The starting design is a nanobody that sits against its target, a C39 family peptidase from Acidobacteriota, using all three CDR loops, with CDR3 reaching furthest across the site.

Target sequence: MPITTIQNVPLLPQPTDGVCWMKSAQMVYQWSQTSGNKGMKDPMSDSGFKTRYENNGDWWAGHNGILARTFNMKTHSSLSMDYDSLNKFMTKHGPVWTGLKKNWGGHNHGHVVVICGVADTGVLIHDPEPMNKGTAMWLTWDQINKAIKGITDADFQFLTAV

Starting nanobody: QVQLQESGGGLVQAGGSLRLSCAASGRNSEIPVMGWYRQAPGKERELVATITYLGRTKYADSVRGRFTIARDNAKNTVYLQMNSLNPEDTAVYYCNARRFSFGRGEEYDYWGQGTQVTVSS

This is the structural model for those sequences.
């Protein structure tokens, strides 16, 4: 199966450890501006979320509907983590703001990354962690599926610009 | 810390109704997800319903159409309206409050002590 990567998704590191949700939204937003999408709003244009970001405020999985409404992002009730499903999904919707339990590299905490590529072995993510660097890396299907299942009762786990 | 206090349980005839309440207290006033679970004798605890801060709900198939979850964010209280009760609804009902943080914020998964619901035939 071919490797598919979405072009023009930046890697934006988080400057503080609580704001992965905002930096990941900014990555999707910047991609949307190069793709001609006019619908998604700049996450930094909302003064409340800008202030929360500047104060290292975290976000919560049960409140993702508020993010989607405020940033005019699309919400998705399900997304299967396999090559065919994700490839079709990203072709239609672009990169995916993804809430998960980061459980690789010695971590064990709630986190947000952007899925921006797919191969027969797994997914490419842009991770705003570590602080001031970020990481672009491939996760295996086992890694991403375990991480996605690590969140229960999330309102919307997957958000897109289109 | 979040403390959960259930009320409203009791004995009811089949076909009847009950309304459970659960008040949350503590330092966290914006609880992202609240819900109800139940445990019948000899069975594992199972989901009944959950509700997010904005009011999005999820129900177990066995209660859909009969039970309604609602919350009052000003009072940090979640309710479960149970209609058309049958003996299979007999269980201890537990209130749940949880927060899953993206970042460094406090996470929690707190449970109440439970309230007994008994549906007689």
């Amino acid at each position: 199966m071919p490797i598919t990567t979405i072009q023009n998704v930046p890697l934006l590191p988080q400057p503080t450890d609580g704001v992965c949700w905002m930096k990941s939204a900014q990555m999707v937003y910047q991609w949307s501006q190069t793709s001609g999408n006019k619908g998604m709003k700049d996450p930094m244009s909302d003064s409340g979320f800008k202030t929360r970001y500047e104060n290292n405020g975290d976000w919560w999985a049960g409140h993702n509907g508020i993010l989607a409404r405020t940033f005019n992002m699309k919400t998705h009730s399900s997304l299967s983590m396999d090559y065919d499903s994700l490839n079709k999904f990203m072709t239609k919707h672009g990169p995916v703001w993804t809430g998960l339990k980061k459980n690789w590299g010695g971590h064990n905490h709630g986190h947000v990354v952007v899925i921006c590529g797919v191969a027969d072995t797994g997914v490419l993510i842009h991770d705003p962690e570590p602080m001031n660097k970020g990481t672009a890396m491939w996760l295996t299907w086992d890694q991403i599926n375990k991480a996605i299942k690590g969140i229960t009762d999330a309102d919307f786990q997957f958000l897109t610009a289109v | 810390q979040v403390q959960l206090q259930e009320s409203g349980g009791g004995l009811v005839q089949a076909g009847g109704s009950l309304r459970l309440s659960c008040a949350a207290s503590g330092r966290n006033s914006e609880i992202p997800v609240m819900g109800w679970y139940r445990q019948a004798p000899g069975k594992e605890r199972e989901l009944v319903a959950t509700i997010t801060y904005l009011g999005r709900t999820k129900y177990a198939d066995s209660v859909r159409g009969r039970f309604t979850i609602a919350r009052d964010n000003a009072k940090n209280t979640v309710y479960l309206q149970m209609n058309s009760l049958n003996p299979e609804d007999t269980a201890v009902y537990y209130c749940n409050a949880r927060r899953f943080s993206f970042g460094r914020g406090e996470e929690y998964d707190y449970w109440g002590q439970g309230t007994q619901v008994t549906v007689s035939s």

Numbering runs sequentially along each chain and follows no antibody scheme. The structures and binding effects described here are all predictions, however plausible, and none has been measured.

In CDR3, Phe102 nestles among the target's Trp59, Trp97, His111, Val112 and Ile151, while the backbones of Phe100, Phe102 and Gly103 hydrogen-bond to the target's main chain. CDR1 and CDR2 cover the target's stretch from Trp60 to Ile66 and an acidic loop carrying Asp153 and Asp155.

The first round is Thr52Phe, at a CDR2 position where threonine touches only the target's Asp155. The calculation strongly favors it, and it becomes the parent sequence. The ring spreads across the target's Gly62, Asp153, Ala154 and Asp155, probably filling space that threonine leaves open between two loops. The nanobody's Gly103 loses its backbone hydrogen bond, evidently an affordable price.

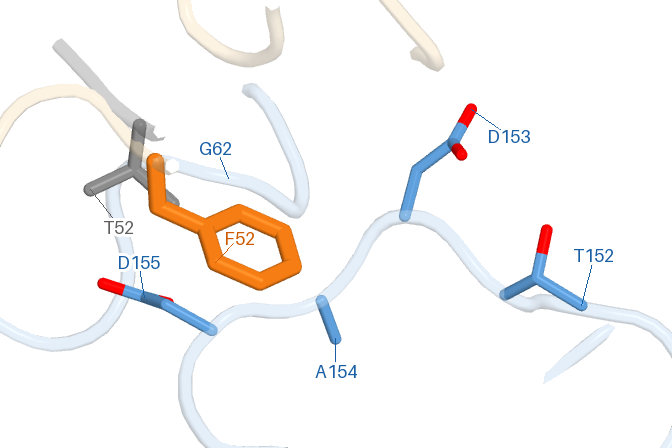
Thr52Phe beside the target's Gly62 and Asp153 to Asp155, with the old side chain gray, the new one orange and target residues blue. These views use one predicted model apiece and draw its polar contacts as dashes; the text counts only contacts that most of the models share.

Arg98Phe replaces a CDR3 arginine that forms a salt bridge with the target's Asp153. The result is a large predicted loss. Phenylalanine still lies against the aspartate but cannot pair with its charge, which is the likely cost. Contacts shift elsewhere too, with the nanobody's Val33 leaving Asp153.

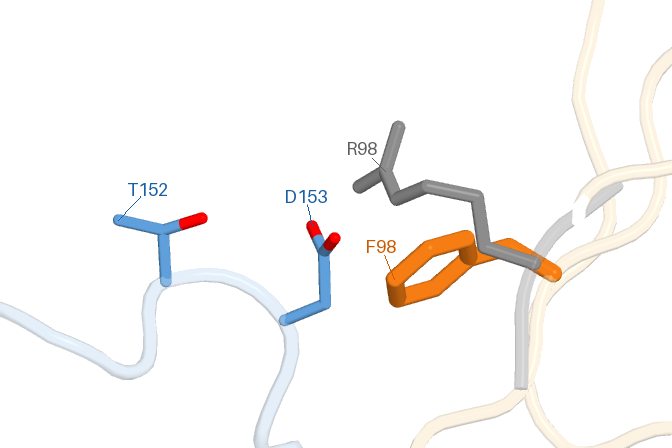
Arg98Phe next to the target's Thr152 and Asp153.

Next comes Glu30Tyr/Val33Asn/Arg98Lys. In CDR1, Glu30 grazes the target's His63 and Val33 rests on Asp153, the partner of Arg98. Predicted affinity is much lower. Tyr30 reaches the target's Trp60 and His63, and Asn33 stays on Asp153, but Lys98 touches that aspartate without forming the salt bridge. Positive charge alone may therefore be insufficient at 98, though the three edits share the blame.

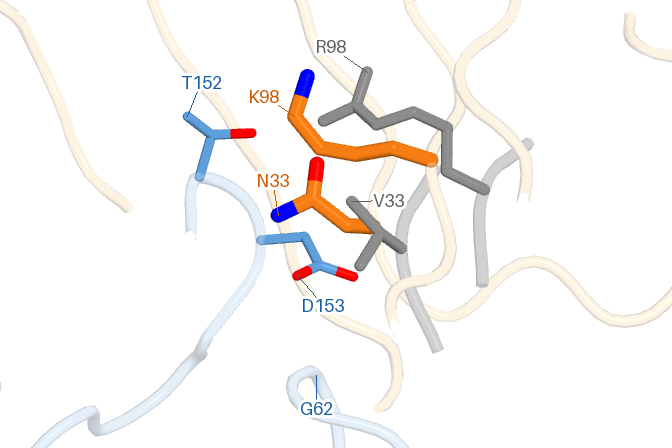
Arg98Lys and Val33Asn with the target's Gly62, Thr152 and Asp153.

Glu30Tyr is then tried alone, again replacing the glutamate that skims the target's His63. It is predicted to be deleterious, though less so than the triple edit. The residue now hydrogen-bonds to His63 through its backbone, and the ring finds no steady partner. These contacts do not explain the loss.

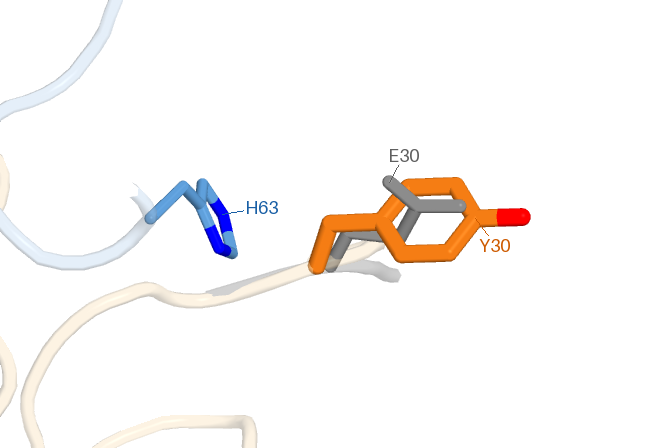
Glu30Tyr near the target's His63.

Glu30Phe/Phe52Ser/Gly103Ser changes that same glutamate, the ring between the target's Gly62 and acidic loop, and a CDR3 glycine that brushes its Asp17, Gly18, Asp58, Trp59 and Gly110. The combination is predicted to be severely damaging. No reliable pose emerges, so there are no new contacts to read. Giving up Phe52 plausibly contributes, but its share cannot be separated.

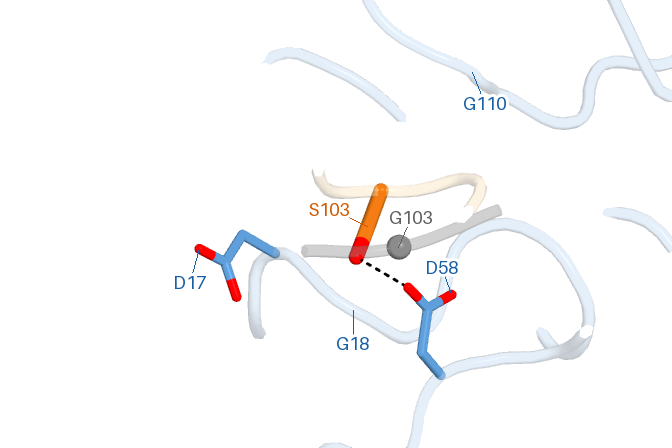
Gly103Ser with the target's Asp17, Gly18, Asp58 and Gly110.

Tyr53Ile alters a CDR2 residue lying on the target's His63 and Ile66. This is a predicted loss. Isoleucine keeps both partners, so the reason is not evident from the contacts; perhaps a flat ring suits the histidine better than a branched chain does.

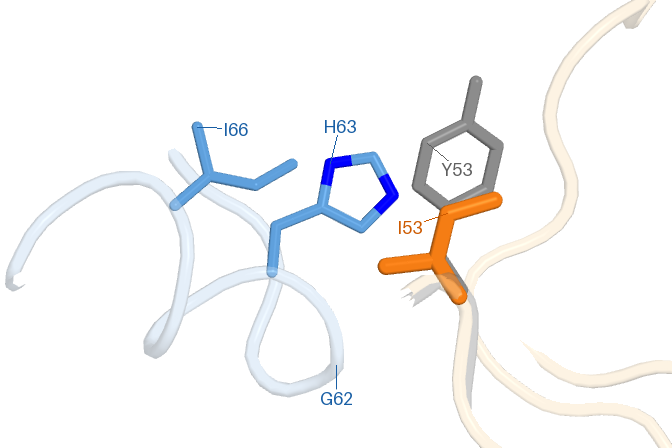
Tyr53Ile beside the target's Gly62, His63 and Ile66.

In Arg104His/Glu106Arg, both edits fall in CDR3. Arg104 touches the target's Asp17 and pairs with its Glu129, while Glu106 has no lasting contact. The pair is predicted to be advantageous and is carried forward. His104 settles among the target's Asp17, Gly18, Asn56 and Asp58, hydrogen-bonding to side chains and backbone. Arg106 forms a salt bridge with Asp58 and leans on Trp60, despite approaching the target's like-charged Arg52. The nanobody's Gly103 also regains its bond to the target's Gly110. A compact polar ring and a reversed charge both make sense near these aspartates, and either or both may be responsible.

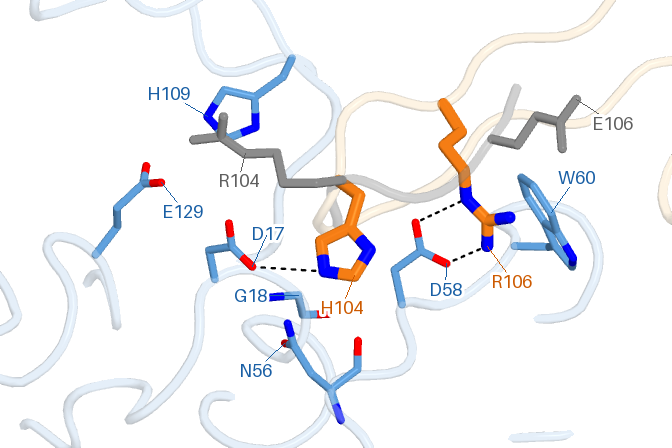
Arg104His/Glu106Arg among the target's Asp17, Gly18, Asn56, Asp58, Trp60 and Glu129.

Arg98Tyr returns to the arginine paired with the target's Asp153. The calculation strongly disfavors it. Tyrosine stays in contact, but the salt bridge goes and the nanobody's Phe100 also withdraws from Asp153. As with phenylalanine, an aromatic ring seems a poor substitute for the ion pair.

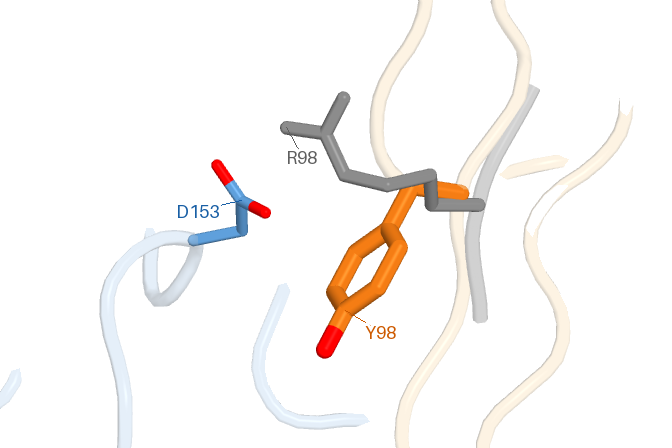
Arg98Tyr facing the target's Asp153.

Phe52Ser/His104Arg swaps out the ring on the target's Gly62 and acidic loop, along with the histidine bonded around its Asp17 and Asn56. A large predicted loss follows. Arg104 remains well engaged, forming salt bridges with Asp17 and Asp58, whereas Ser52 scarcely reaches Asp155. Lost packing at 52 is the likelier cause, in keeping with the first round, although the edits are not separated.

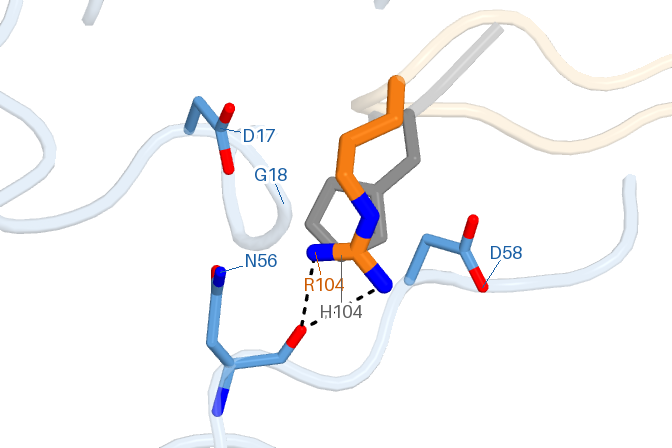
His104Arg with the target's Asp17, Gly18, Asn56 and Asp58.

Asn28Gly/Ile31Asn/Val33Lys reworks CDR1, where Asn28 makes no steady contact, Ile31 just reaches the target's His63 and Val33 sits on Asp153. Predicted affinity is higher, and this becomes the parent sequence. Lys33 adds a second positive partner for Asp153 and hydrogen-bonds to the backbone of the target's Thr152. Gly28 and Asn31 make no stable contacts, so lysine offers the most visible explanation, but the other two could act through loop shape.

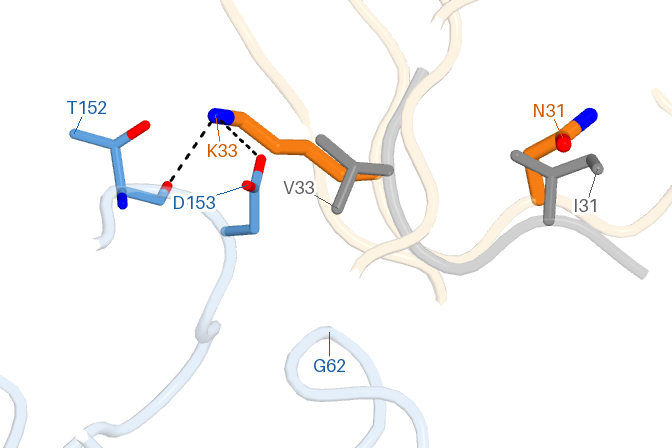
Val33Lys and Ile31Asn near the target's Gly62, Thr152 and Asp153.

Gly103Glu/Arg106Lys changes the glycine bonded to the backbone of the target's Gly110 and the arginine on its Asp58 and Trp60. The predicted effect is strongly deleterious, and the complex no longer takes a dependable pose. Glutamate would bring bulk and negative charge close to the target's Asp17 and Asp58, although lysine may also be an inadequate replacement at 106.

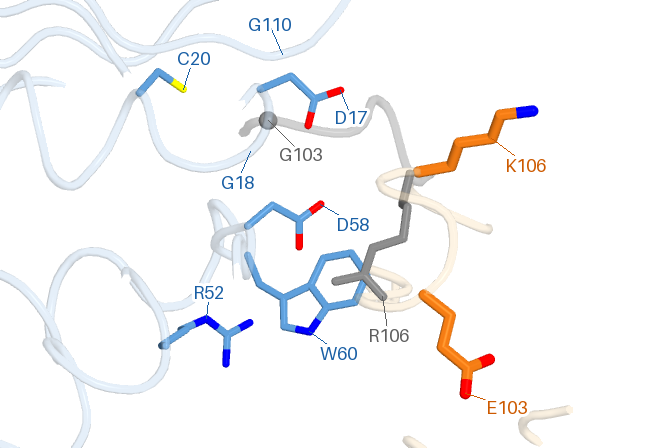
Gly103Glu/Arg106Lys laid onto the parent's pose, with the target's Asp17, Gly18, Arg52, Asp58, Trp60 and Gly110.

The following round is Arg56Glu/His104Tyr. Arg56, in CDR2, hydrogen-bonds to the target's Ser77 and Asp155 backbone and touches Phe156, while His104 occupies the polar patch around Asp17. Together the edits are predicted to be neutral, and the parent sequence is retained. Glu56 keeps only the Phe156 contact. Tyr104 covers the same residues as histidine and still bonds to the target's Asn56. Both positions may be forgiving, unless the two effects cancel.

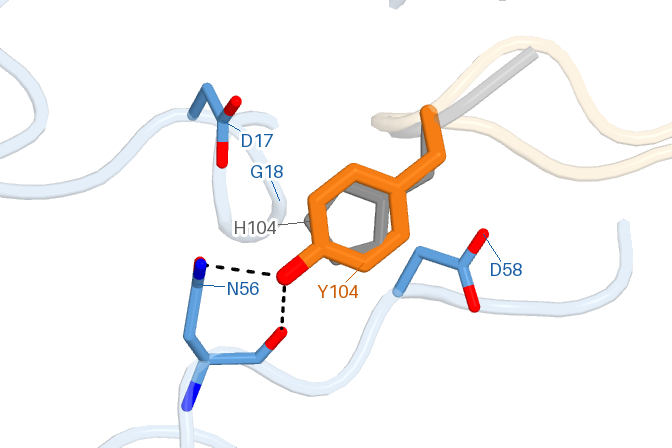
His104Tyr among the target's Asp17, Gly18, Asn56 and Asp58.

Gly103Ser now appears alone, at the glycine whose backbone pairs with the target's Gly110. Predicted affinity is far lower. Serine finds hydrogen bonds to the target's Asp17 and Asp58, but the Gly110 bond disappears and the nanobody's His104 loses contacts with Asp17 and Gly18. Even a small side chain apparently rearranges this turn, which may also help explain the earlier combinations that replaced the glycine.

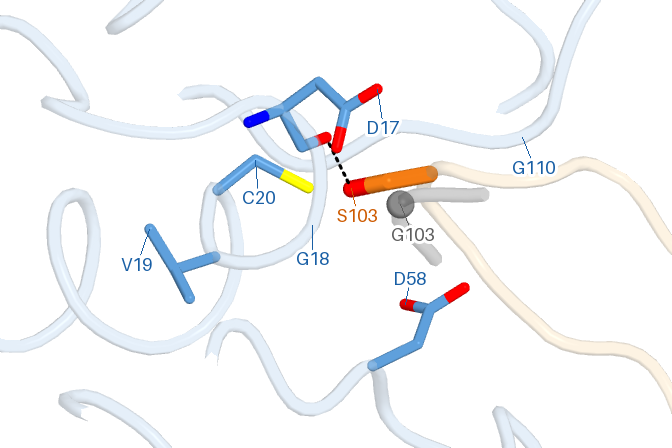
Gly103Ser beside the target's Asp17 to Cys20, Asp58 and Gly110.

Pro32Leu/Arg98Tyr/Ser101His replaces a proline resting on the target's Trp60, Gly62 and His63, the arginine on Asp153, and a serine hydrogen-bonded to Asp58. The set is heavily disfavored by the calculation and yields no trustworthy pose. Arg98Tyr was already a large predicted loss by itself, so little can be concluded about the other two edits.

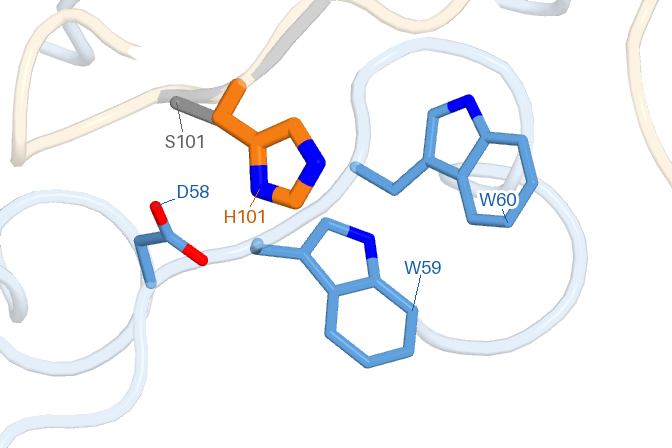
Ser101His with the target's Asp58, Trp59 and Trp60.

Phe52Met puts a flexible chain in place of the ring spanning the target's Gly62 and Asp153 to Asp155. It is predicted to be very damaging, and the binding pose becomes uncertain. Since methionine is also large and hydrophobic, the site probably rewards the flat, rigid shape of phenylalanine.

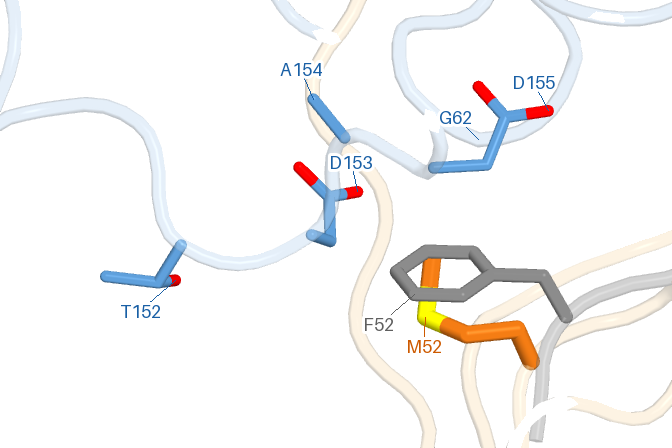
Phe52Met by the target's Gly62 and Thr152 to Asp155.

The best design overall comes from the tenth round and carries Asn28Gly/Ile31Asn/Val33Lys/Thr52Phe/Arg104His/Glu106Arg. It has a confidently modelled interface and is a large predicted gain over the start.

Final nanobody: QVQLQESGGGLVQAGGSLRLSCAASGRGSENPKMGWYRQAPGKERELVATIFYLGRTKYADSVRGRFTIARDNAKNTVYLQMNSLNPEDTAVYYCNARRFSFGHGREYDYWGQGTQVTVSS

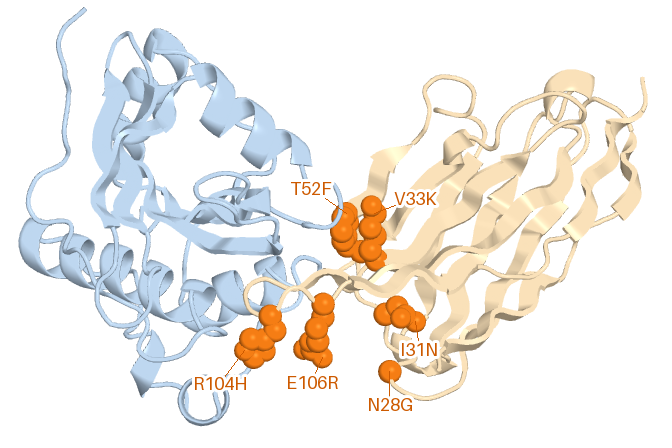
The final complex, with the target pale blue, the nanobody pale orange and the side chains that differ from the start as orange spheres.

For this target, the predictions favor a binder with phenylalanine at 52, packed between the target's Gly62 and acidic loop, and arginine at 98, paired with Asp153. Lysine at 33 joins that ion pair in the best design. In CDR3 they favor glycine at 103, with histidine at 104 and arginine at 106 as a pair facing the target's Asp17, Asn56 and Asp58; tyrosine may also serve at 104. Phe100 and Phe102 supply hydrophobic packing and backbone bonds throughout, though neither was varied, and tyrosine is preferred to isoleucine at 53. The things to avoid are small or flexible side chains at 52, aromatics at 98, tyrosine at 30 and added bulk at 103, even when the replacement brings new hydrogen bonds.